# Changing a minibinder against a FeoA-like protein

The target is the ferrous iron transporter FeoA-like domain-containing protein from Bacillota.

Target sequence: MLPTLSSLSPGQSARVRGLLPGCPMYRRFQDLGLIEGTLVRCLMKSPLGDPKAYLIRGAVIALRKSDSDTVTVDPAADAVPFMPTEQAVPHGAV

Starting binder sequence: QKEKILTPIRFLNEDGDAMILEFERKGGKPVIKIVKVSKKAKKVAKSKKFRKIFEKASKKASKVWKSKNEKEKIVKILLELLAEIAELIKKKKQ

Computed backbone of the complex, before any changes:
Amino acid sequence: MLPTLSSLSPGQSARVRGLLPGCPMYRRFQDLGLIEGTLVRCLMKSPLGDPKAYLIRGAVIALRKSDSDTVTVDPAADAVPFMPTEQAVPHGAV
Amino acid sequence: QKEKILTPIRFLNEDGDAMILEFERKGGKPVIKIVKVSKKAKKVAKSKKFRKIFEKASKKASKVWKSKNEKEKIVKILLELLAEIAELIKKKKQ
């Protein structure tokens, strides 16, 4: 079994490999950009460990394990640390 | 820029966006805002049980006001709220 989005701990990033066959949210995940090559990052998990919040193409998406298990990822192929993009304001807090 | 410290958090289920939550600071007070509720989640969002859960989450958010790591604590509170809502929606499908 390939790693899934669920395998990410807060702070970890990965690239999407794809969606499992029969994914109930197949179209919705594609609309969010959960397609091959998309960089995703786990931001936080709830106190009970589920759901987790993920950063996907600039949107924060909370997914339960049952949904995030349908998204396969490649964390080993993307060891690049998370960096703020142009939309992030790491220095713009004035 | 200090008025919104978090991007809206979107909870997805098989019906798309069930609920989108936002945390704002307005007039120096923390506010959890329900930005969008799906048709299926609307009845749950009006229930007494949801209201109690929402009030508890709002109280927790007020307690972390101005504390260290408030951003992370608020995200965890919102994720906990979303987890409880997801369970209410799941039980309604019985």

Every structure and binding outcome here is a model's prediction rather than a measurement.

## Serine in place of Glu14, alanine in place of Val75

The first design puts serine in place of Glu14, in a binder loop, and alanine in place of Val75, in helix 3. The calculation favors it over the start. Glu14 only grazes the target's Met25, whereas serine nestles against Pro24 and Met25 and hydrogen-bonds to Asp67, with the backbone also taking part. Ala75 still meets target Met44, though the binder's Glu72 and Lys76 lose their packing there.

The short polar serine plausibly suits acidic Asp67 better than glutamate does, but the two changes cannot be credited separately. Both enter the working design.

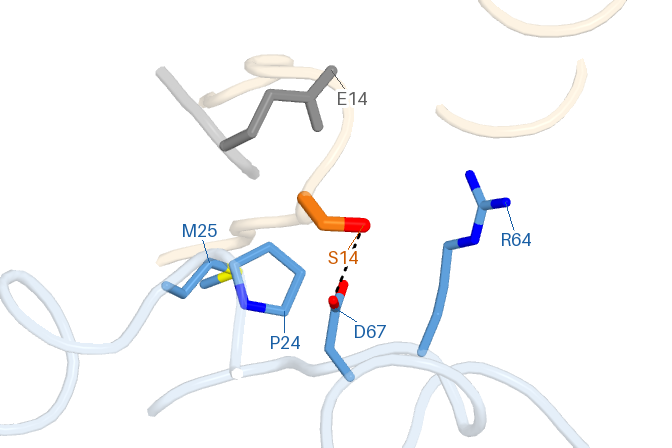
Serine in place of Glu14, with the old side chain gray, the new one orange, and target Pro24, Met25, Arg64 and Asp67 blue. Dashes in these pictures mark polar contacts in a single prediction; the description keeps to bonds found in a majority of the models.

## Tyrosine in place of Lys2

With tyrosine in place of Lys2, in the binder's opening loop, the modelled interaction is essentially unchanged. Neither side chain makes lasting contact with the target, so the ring seems to have nothing to rest on. Binder Lys76 regains its packing against target Met44 to no evident benefit, and the working design keeps Lys2.

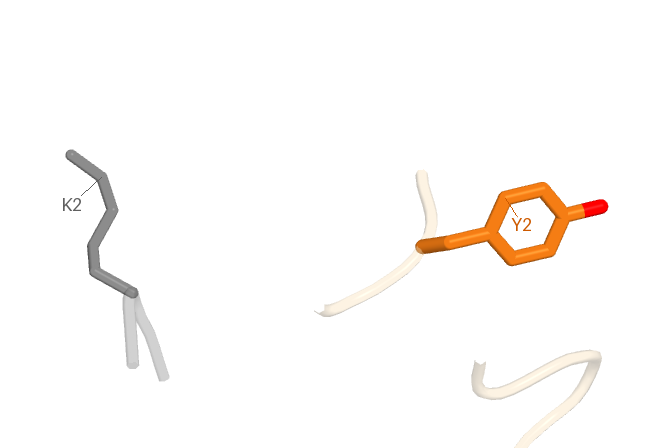
Tyrosine in place of Lys2, with the old binder laid onto the new pose and no target residue near enough to draw.

## Tyrosine in place of Arg10, isoleucine in place of Lys76, methionine in place of Leu79

This design combines tyrosine in place of Arg10, in strand 1, with isoleucine in place of Lys76 and methionine in place of Leu79, in helix 3. It is inferior by the score. In the working design, Arg10 pairs its backbone with target Val60 and Ala62 and leans on Ile61, while Leu79 sits among target Met44, Lys45, Ser46 and Ala53. Lys76 only skims Met44.

The variant cannot be placed reliably on the target. Disturbing two contact regions at once may be the cause, but no single change can be blamed, and none is kept.

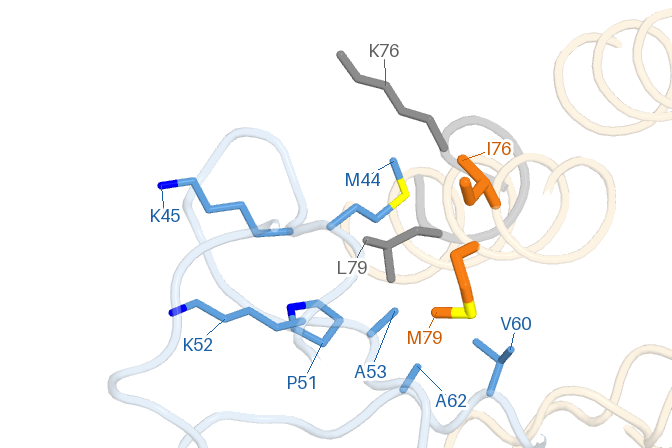
Methionine in place of Leu79 and isoleucine in place of Lys76, with target residues including Met44, Lys45 and Ala53.

## Aspartate in place of Asn13

Aspartate in place of Asn13, in strand 1, is predicted to boost binding. Asparagine only brushes the target's Met25, Arg28 and Asp67, but aspartate forms a salt bridge with Arg64. The binder's Ala86 also gains a backbone hydrogen bond to that arginine. Because asparagine and aspartate are nearly the same shape, the added negative charge is the likely source of the gain. Asp13 joins the working design.

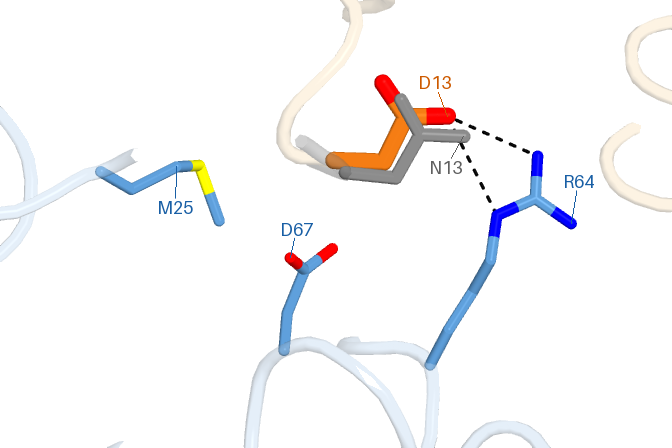
Aspartate in place of Asn13, beside target Met25, Arg64 and Asp67.

## Methionine in place of Asp13

With methionine in place of the new Asp13, the modelled interaction gets weaker. Methionine lies against target Arg64 but, being uncharged, cannot form the salt bridge. Added packing elsewhere, of binder Phe11 with target Pro51 and binder Leu12 with target Met25, does not compensate. This supports the idea that charge matters more here than nonpolar contact, and Asp13 stays.

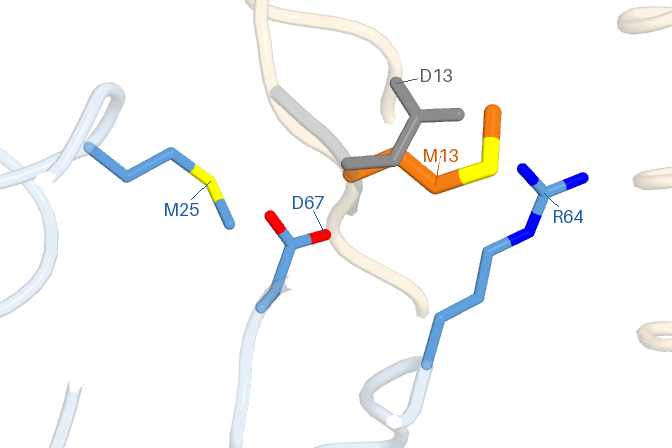
Methionine in place of Asp13, beside target Met25, Arg64 and Asp67.

## Phenylalanine in place of Ile9

Phenylalanine in place of Ile9, in strand 1, comes out about level by the score. Both side chains rest on target Val60, although the binder shifts its position when the ring is present. The extra bulk appears to be accommodated without finding a new partner. The working design retains Ile9.

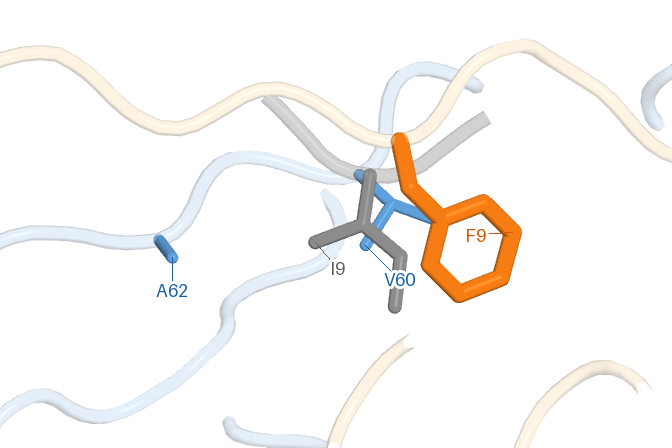
Phenylalanine in place of Ile9, with target Val60 and Ala62.

## Glutamate in place of Asp17

Glutamate in place of Asp17, in strand 2, is disfavored by the calculation. Aspartate lies just within reach of target Arg28 and Arg64, while the longer glutamate holds no steady contact. Binder Leu12 gains packing with target Met25, Leu32 and Leu63, but binder Ser14 loses its contact with Pro24 and a hydrogen bond to Asp67. Since the charge is conserved, the extra length may be unsettling the neighboring loop. Asp17 remains.

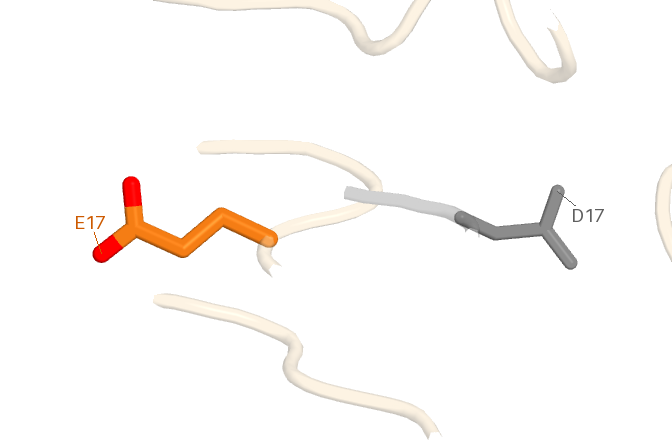
Glutamate in place of Asp17, with the old binder laid onto the new pose and no target residue near enough to draw.

## Leucine in place of Ile9, phenylalanine in place of Leu82

Pairing leucine in place of Ile9, in strand 1, with phenylalanine in place of Leu82, in helix 3, is predicted to diminish binding sharply. Leu9 keeps target Val60 and adds Ala62, which position 82 only grazes before and after. The backbone hydrogen bond from binder Ala86 to target Arg64 disappears. These modest differences do not readily explain so large a drop, and both changes are left behind.

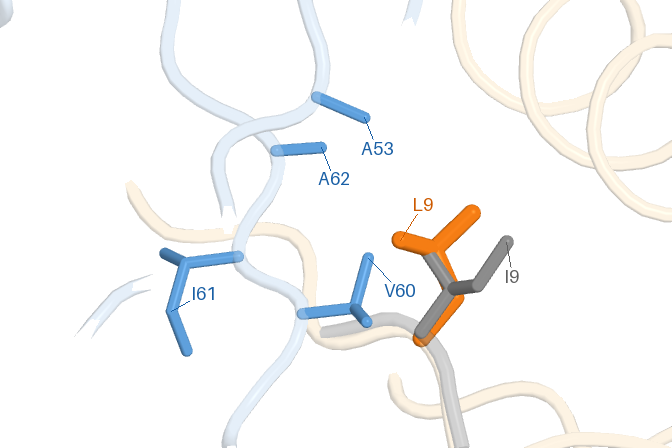
Leucine in place of Ile9, with target Ala53, Val60, Ile61 and Ala62.

## Lysine in place of Ala83

Lysine in place of Ala83, in helix 3, makes the modelled interaction much weaker. The small alanine sits against Pro51 in a target loop, whereas the lysine variant has no dependable placement from which to read contacts. A long, positively charged side chain may be a poor chemical match for this loop. The working design is unchanged.

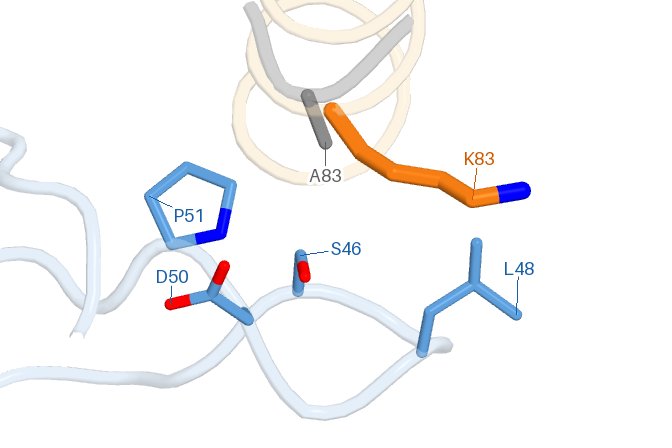
Lysine in place of Ala83, laid onto the earlier design's pose, with target Ser46, Leu48, Asp50 and Pro51.

## Glutamate in place of Ala83

Glutamate in place of Ala83 is superior by the score. It preserves the contact with target Pro51, adds packing against Ser46 and Leu48, and hydrogen-bonds to Ser46 and the backbone of Leu48. Elsewhere, binder Leu12 gains contact with target Arg28.

Size alone therefore seems not to be lysine's problem. A carboxylate can accept hydrogen bonds from a hydroxyl or a backbone NH, which lysine's ammonium group cannot do, so this loop probably rewards an acceptor. Glu83 is carried forward.

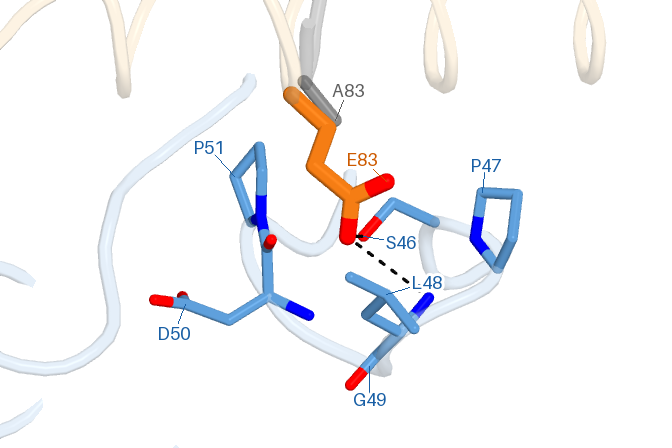
Glutamate in place of Ala83, with the target residues from Ser46 to Pro51.

## Leucine in place of Arg10

Leucine in place of Arg10, in strand 1, is strongly disfavored by the calculation. The backbone hydrogen bonds with target Val60 and Ala62 survive, but the packing against Ile61 is gone. Binder Asp13 also comes close to the like-charged target Asp67, while binder Lys76 settles against target Met44. The side chain evidently matters even where the backbone makes the hydrogen bonds, though these contacts do not establish why. Arg10 stays.

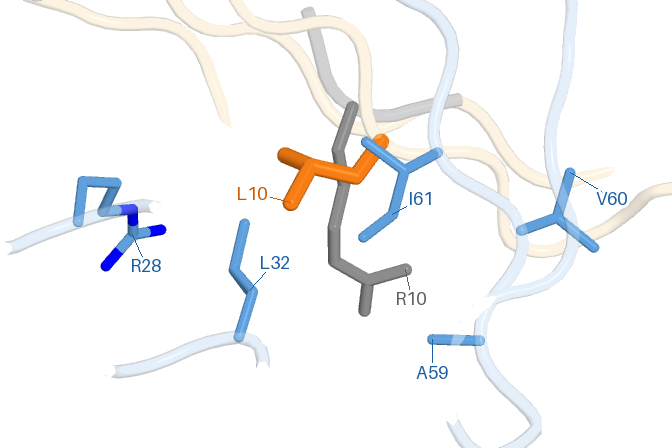
Leucine in place of Arg10, with target Arg28, Leu32, Ala59, Val60 and Ile61.

## Valine in place of Ile5, glutamine in place of Lys76, leucine in place of Glu87

Next come valine in place of Ile5, in the opening loop, and glutamine in place of Lys76 and leucine in place of Glu87, in helix 3. The modelled interaction gets stronger. Where Lys76 only skims target Met44, glutamine hydrogen-bonds to the backbone of Lys45, a job well suited to its amide. Position 5 stays at the fringe, near target Val60, and Leu87 just reaches target Leu48 where glutamate had no steady partner.

The new hydrogen bond is the most visible gain, but its contribution is not isolated. All three changes enter the working design.

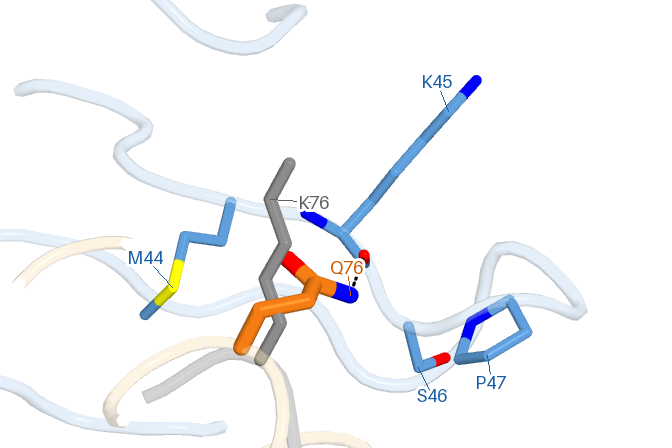
Glutamine in place of Lys76, with target Met44, Lys45, Ser46 and Pro47.

## Threonine in place of Pro8

Threonine in place of Pro8, just before strand 1, is far inferior by the score. Either residue makes only glancing contact with target Val60, and the losses appear elsewhere. Binder Ser14 comes away from target Met25, and target Arg64 loses both its hydrogen bond with binder Ala86 and the salt bridge it now makes with binder Asp17. Proline restricts the backbone, so it may help position the strand that follows. Pro8 is retained.

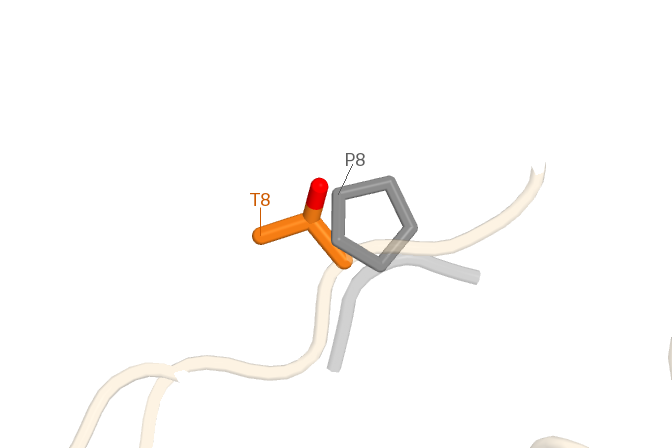
Threonine in place of Pro8, with no target residue near enough to draw.

## Valine in place of Arg10, isoleucine in place of Phe11, tryptophan in place of Leu79

Together, valine in place of Arg10, isoleucine in place of Phe11 and tryptophan in place of Leu79 are predicted to diminish binding greatly. All three replace interface residues: Arg10 pairs with the target strand, Phe11 lies against target Ala62 and Arg64, and Leu79 fits between target Met44 and Ala53. The model finds no reliable arrangement for the variant. Tryptophan may be too large for its site, but either strand change could also be responsible. None is adopted.

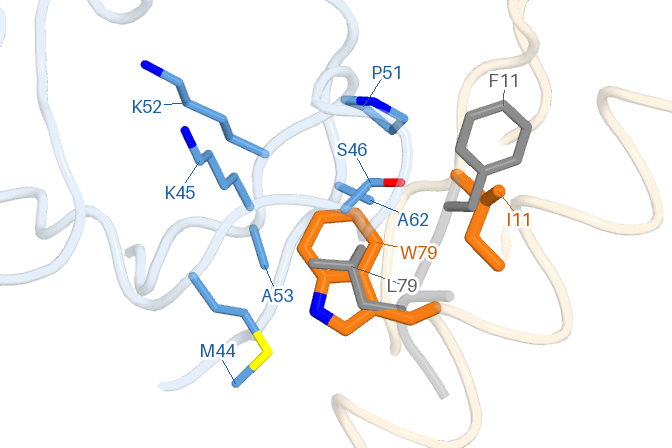
Tryptophan in place of Leu79 and isoleucine in place of Phe11, with target residues including Met44, Pro51, Ala53 and Ala62.

## Isoleucine in place of Leu12, arginine in place of Asp17

With isoleucine in place of Leu12, in strand 1, and arginine in place of Asp17, in strand 2, the design is heavily disfavored by the calculation. Leu12 ordinarily touches target Met25 and pairs its backbone with Ala62, while Asp17 forms a salt bridge with target Arg64. The variant's placement is too uncertain to describe. Repulsion between two arginines is a plausible cause, though isoleucine's different branching may contribute. Both changes are dropped.

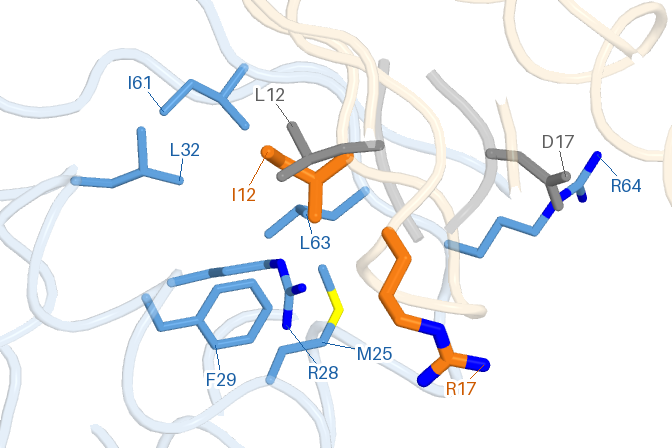
Isoleucine in place of Leu12 and arginine in place of Asp17, with target residues including Met25, Arg28, Leu32 and Arg64.

## Methionine in place of Lys4

Methionine in place of Lys4, in the opening loop, leaves predicted binding about the same. Lysine only brushes target Arg41, whereas methionine settles against Leu43 and Leu55. The nonpolar pairing is chemically sensible, but it may be too peripheral to matter. The working design keeps Lys4.

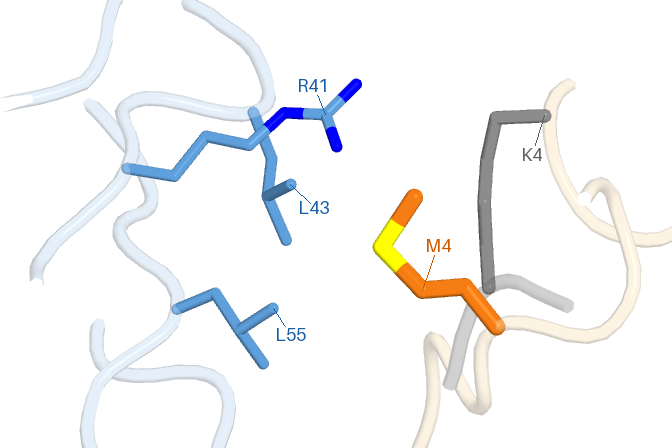
Methionine in place of Lys4, with target Arg41, Leu43 and Leu55.

## Lysine in place of Ala75, isoleucine in place of Glu80

When helix 3 carries lysine in place of Ala75 and isoleucine in place of Glu80, the modelled interaction gets far weaker. Position 75 still meets target Met44, position 80 still meets target Pro47, and binder Thr7 gains contact with target Val60, so the contacts do not explain the loss. Both changes make the helix more positive, which might be unwelcome near target Lys45. Neither is kept.

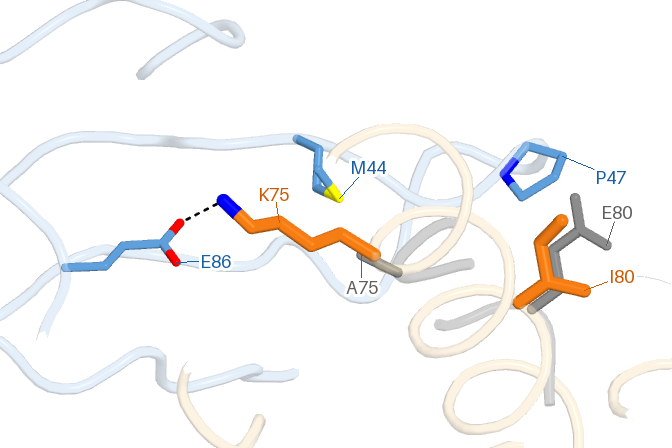
Lysine in place of Ala75 and isoleucine in place of Glu80, with target Met44, Pro47 and Glu86.

## Leucine in place of Arg10, in a different background

Leucine in place of Arg10 returns, now alongside Val5, Gln76 and Leu87, and is again far inferior by the score. This time it keeps the packing against target Ile61 as well as the backbone pairing, so losing Ile61 cannot explain both results. Binder Leu79 gains target Lys52, but binder Ser14 loses target Met25, and binder Asp17 and Ala86 lose their bonds to target Arg64.

In both backgrounds, the polar contacts around target Arg64 and Asp67 are altered, suggesting that Arg10 supports this region indirectly. It remains in the working design.

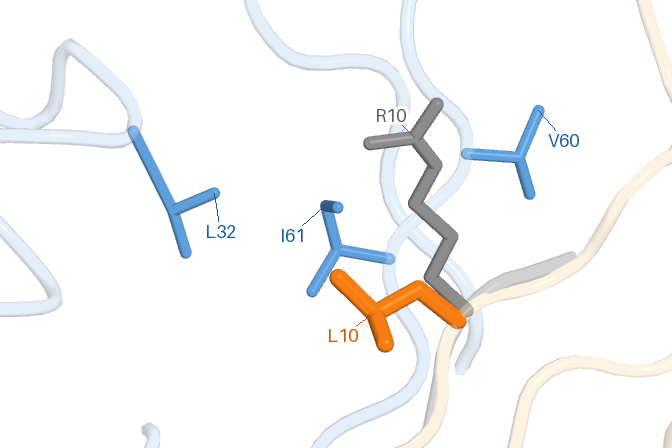
Leucine in place of Arg10, with target Leu32, Val60 and Ile61.

## Serine in place of Ala18, asparagine in place of Glu80

Serine in place of Ala18, in strand 2, together with asparagine in place of Glu80, in helix 3, is neither favored nor disfavored by the calculation. Position 18 has no lasting target contact in either form, and Asn80 rests on target Pro47 as glutamate does. A negative charge at position 80 thus appears dispensable, at least in this pairing. The working design stays as it is.

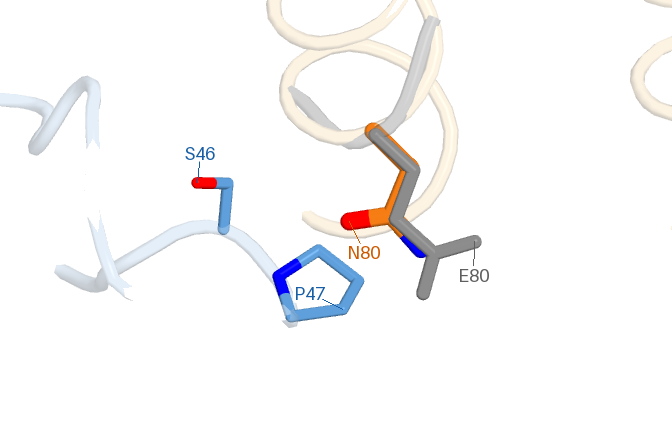
Asparagine in place of Glu80, with target Ser46 and Pro47.

## The final design and what the target wants

The best design overall carries Val5, Asp13, Ser14, Ala75, Gln76, Glu83 and Leu87. It is far superior to the start by the score, and its interface is predicted with confidence.

Final binder sequence: QKEKVLTPIRFLDSDGDAMILEFERKGGKPVIKIVKVSKKAKKVAKSKKFRKIFEKASKKASKVWKSKNEKEKIAQILLELLEEIALLIKKKKQ

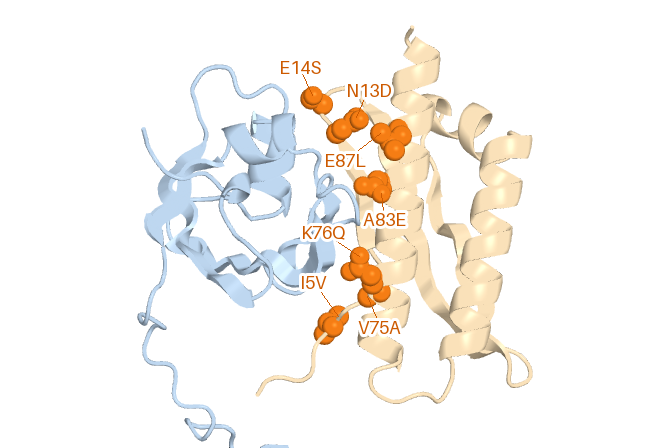
The whole final complex, with the target pale blue, the binder pale orange and the side chains that differ from the start as orange spheres.

The predictions favor a binder strand that pairs with the target's backbone at Val60 and Ala62, here through Arg10 and Leu12. Nonpolar side chains accompany it: isoleucine or phenylalanine at position 9 against target Val60, Phe11 against target Ala62 and Arg64, and Leu12 against target Met25. Just beyond, they favor short polar residues, with Asp13 and Asp17 bridging to target Arg64 and Ser14 hydrogen-bonding to target Asp67.

Along helix 3, the favored design sets Ala75 and Leu79 against target Met44, Glu80 against Pro47, and the Ala86 backbone against Arg64. It also supplies hydrogen-bonding side chains, Gln76 for the target's Lys45 backbone and Glu83 for the loop at Ser46 and Leu48. Of the adopted changes, only Asp13 and Glu83 show their benefit individually.

The predictions argue against lysine at binder position 83, methionine at 13, glutamate at 17, leucine at 10 and threonine at 8. Replacing Leu79, or adding positive charge at 17 or 75, also looks risky, though that evidence comes only from combined changes. Extra nonpolar bulk near the binder's N-terminus brings no predicted gain, while the clearest gains come from carboxylates placed where the target offers a positive charge or hydrogen-bond donors.